Designing a nanobody against methylated-DNA--[protein]-cysteine S-methyltransferase

The target is methylated-DNA--[protein]-cysteine S-methyltransferase: MNNKYKNLKKRSNKQNSKVIGLISRFLNGEEIKFDLNILDFQNCSKFQKRVLIVESMIPRGKVNTYKLLAQNIGSPNASRAVGNALAKNPFPIIIPCHRVIKSNFQIGNYQGGSVMKRKLLESEGVQFKENDMVDPKHLWA

The starting nanobody, numbered sequentially like the target, is: EVQLVESGGGLVQTGDSLRLSCAASGSTSGISISAWFRQAPGKQRELVARVLRSGSTGYADFAKVRFTISRDTAKQTVYLQMSSLRPEDTAVYYCAVLVKDLLYWGQGTQVTVSS

Predicted starting complex, target first:
């Protein structure tokens, strides 16, 4: 178990084991929906928390863009700041920041690397066109 | 502070329709997102639908044909119109609203769909 899960709220060992098990099943390609109430946002800025909460609503198999997410949180000119908030996401997998891509449908950067981002999207059924472009049919506005 | 009260749940039969209502009170002018979630016994809470201040809607795949989210801003109420209900739609349905970085929840309303 690595540092990316250190921000789980203090809970019983049984509750933490459930979450770790759900993460393992997610990484094996299973459709898993995480309960955000288990997360400790105390080290997130209010802006980052808002970005993470809204981003968490993107369904499996769908994508959004940094620009649209900025609009959805009410800060339409903040797409760069949204990208920075997602790059520093302390809850990877549980909050699926891999589902946010560039407005030109290129996948962009990911804290686990662009190869991992593509693999995560493909495991969710996201299809790609030429030049690493996500098929626009997967857009969830 | 925002308080949310869901209503409209109940026991219905397969194929029936229901409309859930979520009345918001308190400091409602700051609501940027209104949403419906559901949680079936033994399962994780999942998004059903959400509506933005702009009016733009988003749905989970299971909901996008059979369910419609809407909002009446004059009444500060968000609705979930559910049609063609199935036993797998049985769950507690929760209203949620986002104000800045705070997600407020209602207490939930039970929907039970019998065969």
């Amino acid at each position: 178990m690595n540092n990316k899960y250190k921000n789980l709220k203090k809970r019983s060992n049984k509750q933490n084991s459930k979450v770790i098990g759900l993460i393992s099943r997610f990484l094996n390609g299973e459709e898993i929906k995480f309960d955000l109430n288990i997360l400790d946002f105390q080290n997130c800025s209010k802006f980052q928390k808002r970005v993470l909460i809204v981003e968490s609503m993107i369904p499996r198999g769908k994508v959004n863009t940094y620009k649209l997410l900025a609009q959805n949180i009410g800060s339409p000119n903040a797409s760069r700041a949204v990208g920075n908030a997602l790059a520093k996401n302390p809850f990877p997998i549980i909050i699926p920041c891999h589902r946010v891509i560039k407005s030109n449908f290129q996948i962009g950067n990911y804290q686990g690397g662009s190869v991992m981002k593509r693999k995560l999207l493909e495991s969710e059924g996201v299809q790609f066109k030429e030049n690493d472009m996500v098929d626009p049919k997967h857009l969830w506005a | 502070e925002v308080q949310l009260v869901e209503s409209g749940g109940g026991l219905v039969q397969t194929g029936d329709s229901l409309r859930l209502s979520c009345a918001a009170s308190g400091s409602t002018s700051g609501i940027s997102i209104s949403a419906w979630f559901r949680q079936a016994p033994g399962k994780q809470r999942e998004l059903v639908a959400r509506v933005l201040r702009s009016g733009s809607t988003g749905y989970a795949d299971f909901a996008k044909v059979r369910f419609t989210i809407s909002r009446d801003t004059a009444k500060q109420t968000v609705y979930l119109q559910m049609s063609s209900l199935r036993p797998e739609d049985t769950a507690v349905y929760y209203c949620a609203v986002l104000v800045k970085d705070l997600l407020y929840w209602g207490q939930g309303t039970q929907v039970t769909v019998s065969s």

All structures and binding outcomes here are computed, not measured.

Would we order R50I/L52N/K100E over the starting design, our first template? Binder R50 rests on target W140 and hydrogen-bonds to the backbone of target A141, binder L52 meets target N72, and binder K100 grazes the target's own R50. Predicted binding drops sharply. No reliable complex emerges, and no single replacement can be blamed.

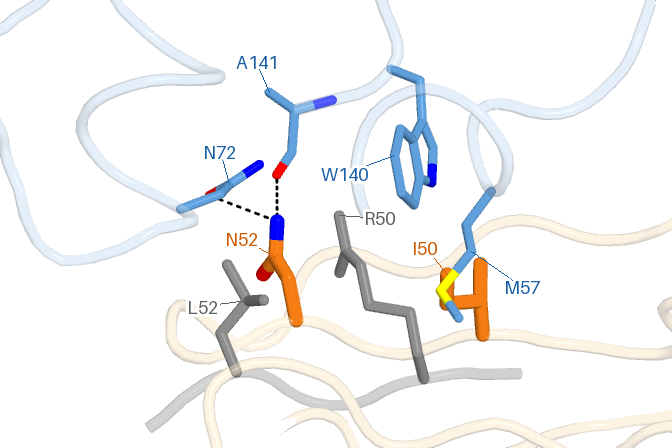
R50I and L52N, with old side chains gray, new ones orange, and target M57, N72, W140 and A141 blue. In every panel, a dashed line is a polar contact in that particular model; only those that persist from model to model count as bonds in the text.

Is Y59F/L102M/L103E a gain, a loss or neutral? The backbone of binder Y59 hydrogen-bonds to target W140, while binder L102 and L103 brush target K49 and I53, respectively. It is a large predicted loss. The candidate cannot be placed with confidence, so the cause stays open.

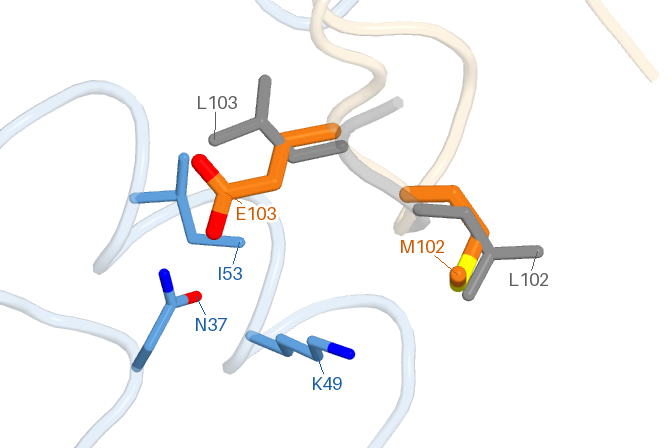
L103E and L102M with target N37, K49 and I53.

Does L52P, replacing the leucine against target N72, disrupt association? Yes, modelled association is badly disrupted, leaving no dependable binding position. Proline restricts the backbone and lacks an amide hydrogen, so it may distort the nanobody's CDR2 loop.

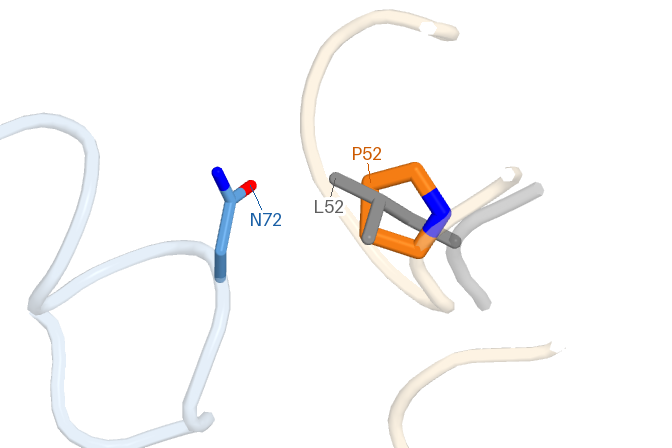
L52P with target N72.

How would you characterise S32V, at a CDR1 serine with no lasting target contact? It is favourable: predicted binding improves, and this candidate becomes the template. The valine settles against target I73, probably adding a hydrophobic contact that the small, polar serine could not supply.

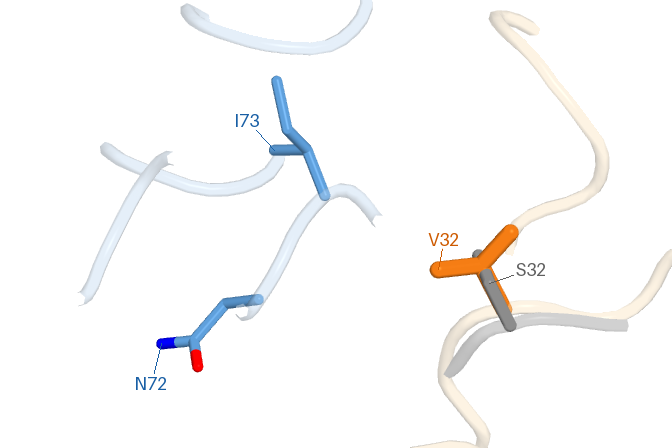
S32V with target N72 and I73.

Is R50K better, worse or the same, given that this binder arginine lies on target W140 and bonds to the backbone of A141? It is predicted to be far worse. Lysine keeps the tryptophan contact but loses the hydrogen bond here. Positive charge alone apparently cannot stand in for arginine's broad, flat tip.

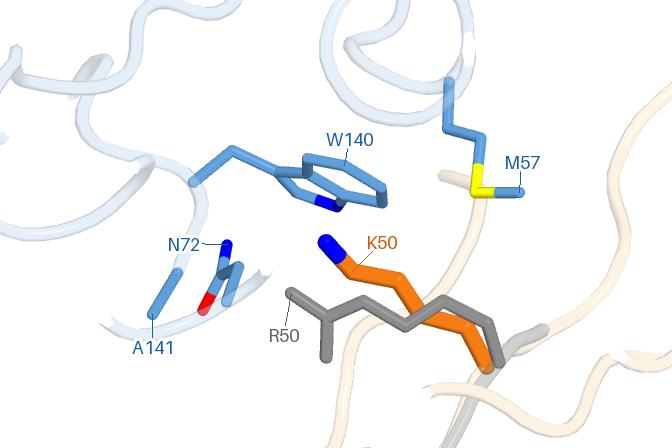
R50K with target M57, N72, W140 and A141.

Would L103K, changing a leucine that only skims target I53, be worth ordering? Expected binding falls steeply, with no trustworthy complex to inspect. A charge may be unwelcome beside that isoleucine, or the leucine may support the binder's own CDR3 loop.

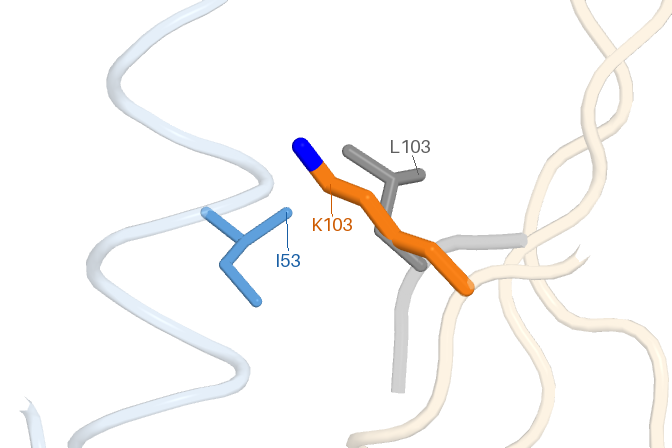
L103K with target I53.

Should we call G58Y, at a glycine lightly touching target W140, a gain, a loss or neutral? The prediction is a heavy loss. The binder finds no convincing position, perhaps because a tyrosine ring needs more room than this site offers.

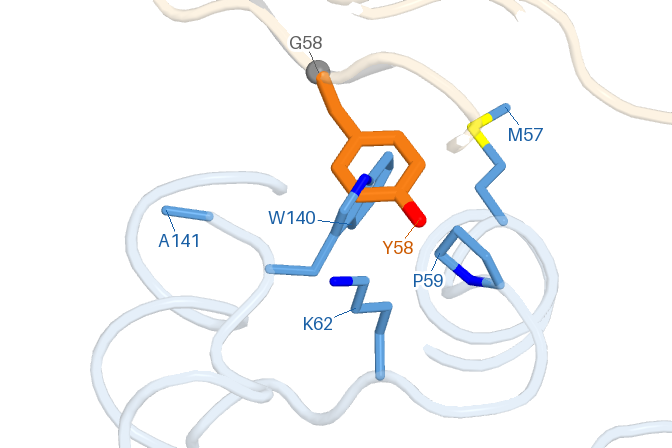
G58Y laid onto the earlier design's pose, with target M57, P59, K62, W140 and A141.

Is association disrupted by S56R, where the serine scarcely reaches target A141? No, predicted association is promoted, and the replacement joins S32V in the template. The arginine now lies against A141, which suggests that its length spans a gap serine left open.

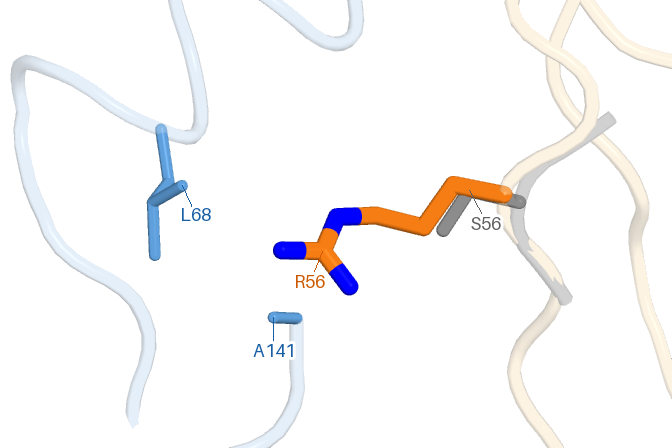
S56R with target L68 and A141.

What is the effect of R50K/T57N/D101T? Binder R50 engages target W140 and A141, and binder T57 has no stable partner on the target. Binder D101 sits against target K46 and K49, holding the latter through its own backbone and a salt bridge. The effect is strongly unfavourable for computed binding. No clear complex forms, and R50K, already damaging alone, could be enough to explain this.

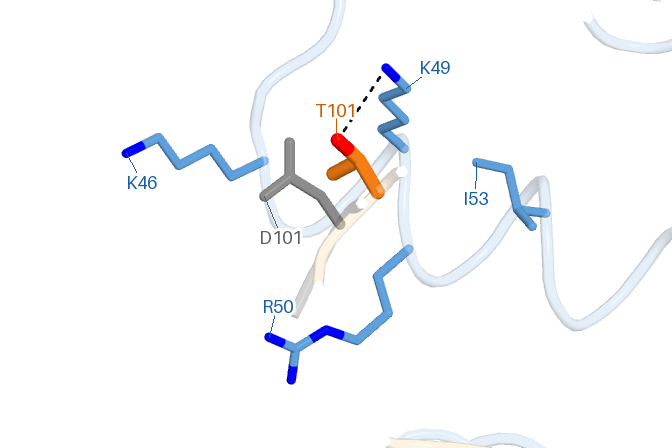
D101T with target K46, K49, R50 and I53.

With R56 in the template, is R50K alone better, worse or the same? The old arginine still contacts target W140 and bonds to the backbone of A141. The prediction is again much worse. Lysine retains only the W140 contact, and binder R56 comes away from target A141, hinting that the two binder positions are coupled.

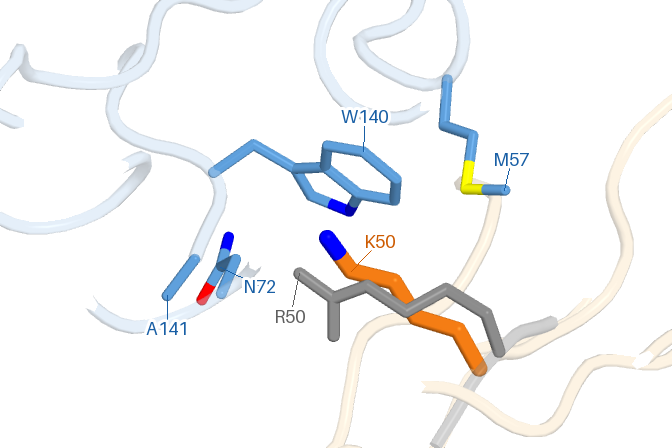
R50K with target M57, N72, W140 and A141.

Would you order D101Y? The aspartate leans on target K46 and K49, with a backbone hydrogen bond and a salt bridge to K49. Predicted binding drops, though less severely than in the earlier losses. Tyrosine still meets both lysines, and binder L47 gains contact with target M57, but both polar links to K49 disappear, which plausibly explains the cost.

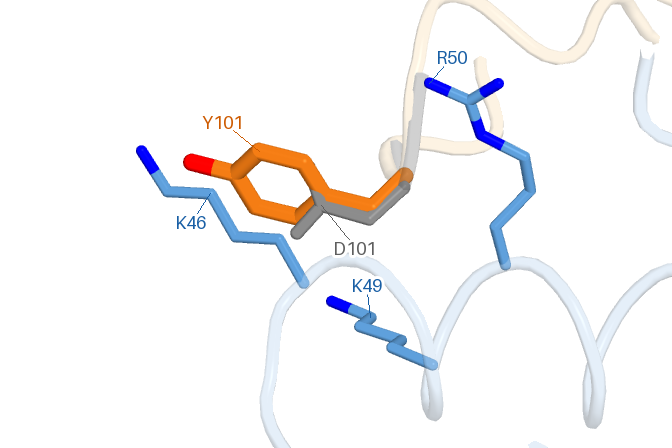
D101Y with target K46, K49 and R50.

Does Y59H, at the residue whose backbone bonds to target W140, count as a gain, a loss or neutral? It is predicted to be roughly neutral, so the template keeps tyrosine. Histidine preserves the bond, and binder L47 picks up target M57. A main-chain bond presumably cares little which of these rings is attached.

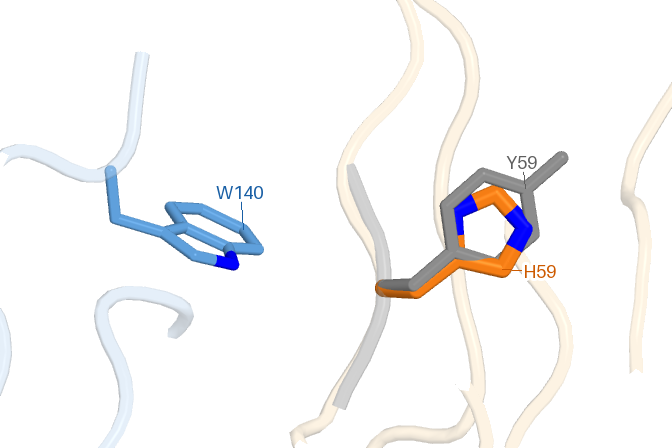
Y59H with target W140.

Does I33L/G58A/K100D disrupt association? Binder I33 rests on target V54 and M57, while binder G58 and K100 make only glancing contact with target W140 and R50, respectively. No, modelled association improves, and all three replacements enter the template.

Leucine keeps the same hydrophobic partners, alanine fits against W140, and aspartate forms a salt bridge with target R50. Meanwhile binder R56 trades its packing on target A141 for a hydrogen bond to that residue's backbone, and binder R50 leaves target W140. Filling a small gap and removing a like-charge pairing could both help, but their contributions cannot be separated.

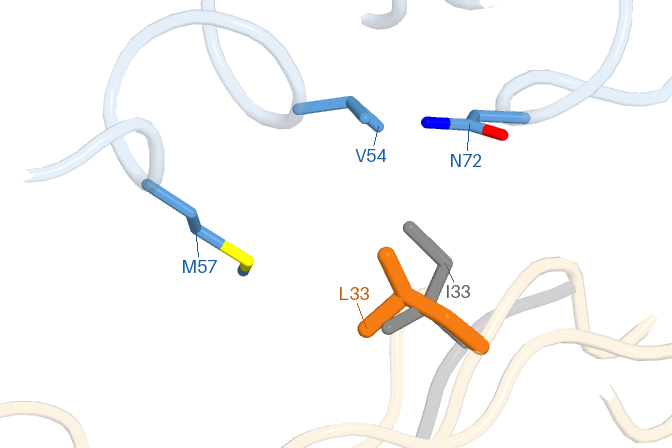
I33L with target V54, M57 and N72.

How should we describe D101S? In this template the aspartate touches target K46 and K49 and bonds to K49 through its backbone, without the earlier salt bridge. Predicted binding is essentially unaltered, and the aspartate stays. Serine reproduces these contacts, suggesting that the charge is dispensable here.

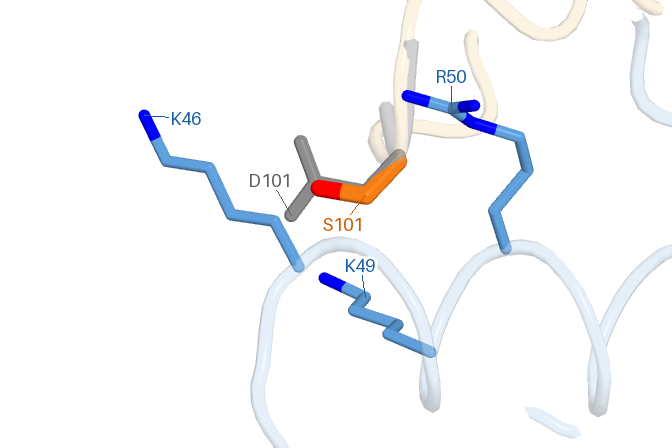
D101S with target K46, K49 and R50.

Is D100S, replacing the salt-bridge partner of target R50, better, worse or the same? Computed binding is about the same, so the template stands. The serine's backbone hydrogen-bonds to that arginine, which may compensate, or the bridge may simply be worth little.

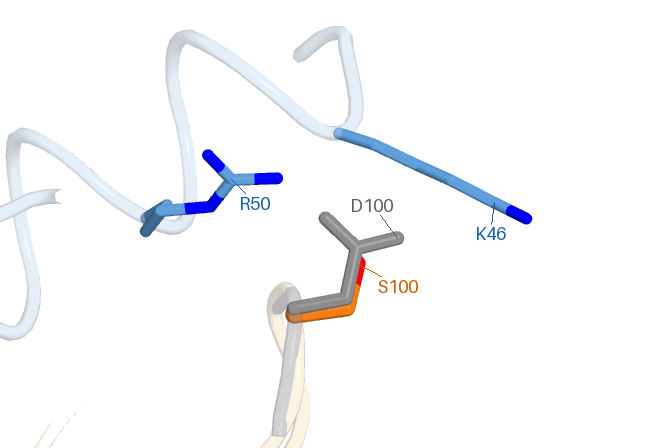
D100S with target K46 and R50.

Is V32F/L52Y/D101T a candidate to order? The old valine contacts target I73, the leucine target N72, and the aspartate target K46 and K49. Binding is expected to be far weaker, and no credible arrangement appears. Two new aromatic rings might crowd the interface, though none of these replacements is tested alone.

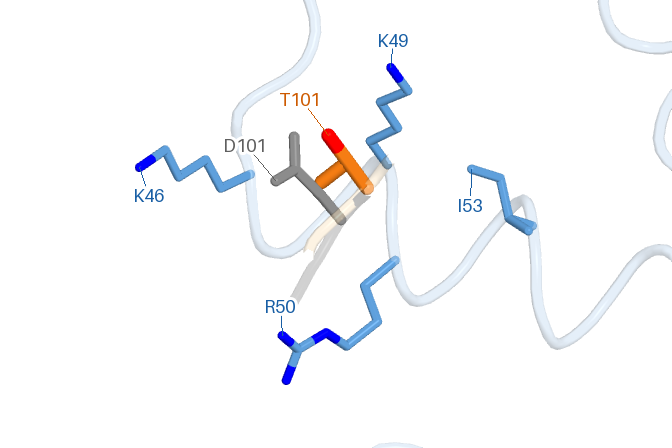
D101T with target K46, K49, R50 and I53.

Is D100N a gain, a loss or neutral, at the aspartate paired with target R50? The prediction is about neutral, and the template is unchanged. Asparagine hardly reaches the arginine, which strengthens the inference that the salt bridge contributes little.

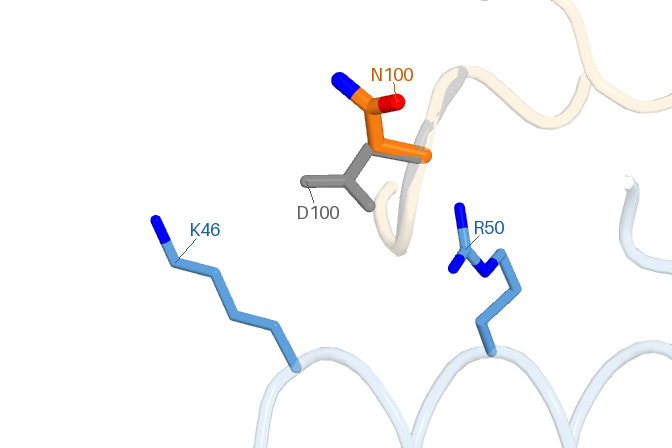
D100N with target K46 and R50.

Does R50K disrupt association now that this binder arginine's only target contact is its bond to the backbone of A141? Yes, predicted association is severely disrupted. Lysine makes that bond and also meets target W140, while binder R56 loses its own bond to A141. That loss may matter, but the contacts do not fully explain so large a drop.

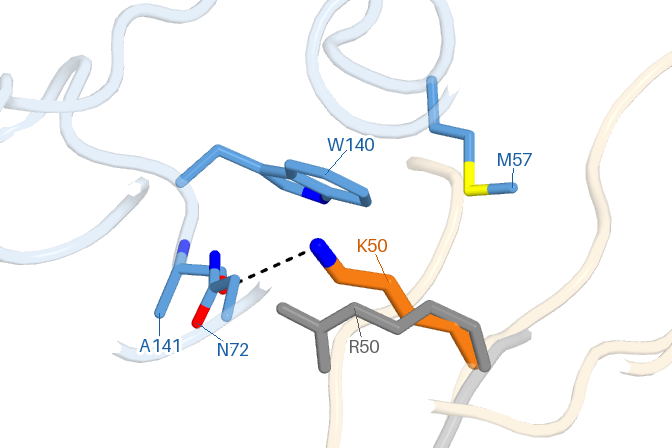
R50K with target M57, N72, W140 and A141.

The best design carries S32V/I33L/S56R/G58A/K100D. It has a confidently modelled interface and is predicted to bind far better than the starting nanobody.

Its sequence is: EVQLVESGGGLVQTGDSLRLSCAASGSTSGIVLSAWFRQAPGKQRELVARVLRSGRTAYADFAKVRFTISRDTAKQTVYLQMSSLRPEDTAVYYCAVLVDDLLYWGQGTQVTVSS

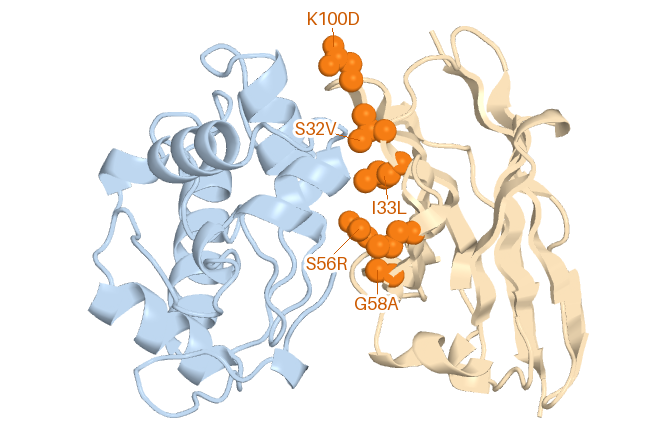
The whole final complex, with the target pale blue, the binder pale orange, and side chains that differ from the start as orange spheres.

What, then, does this target want from a binder? Around target W140 and A141, the predictions favour arginine at binder positions 50 and 56. Both bond to the backbone of A141 in the best design, where R56 also bonds to target N72. They suggest a small residue at binder position 58 and accept tyrosine or histidine at 59, which bonds through its backbone.

Along the target's helices, the predictions favour moderately sized aliphatic side chains: valine at binder position 32 against target I73, leucine or isoleucine at 33 against target V54 and M57, and leucine at 52 against target N72. Binder position 100, facing target R50, accepts aspartate, serine or asparagine, while 101 accepts aspartate or serine, both of which keep the backbone bond to target K49. Binder Q44, E46, L47, D61 and L98 also contact the target, but no candidate varies them.

The predictions argue against lysine at binder position 50 or 103, proline at 52, and tyrosine at 58 or 101. The most consistent warning is R50K, which looks conservative yet sharply lowers predicted binding in every template where it is tried.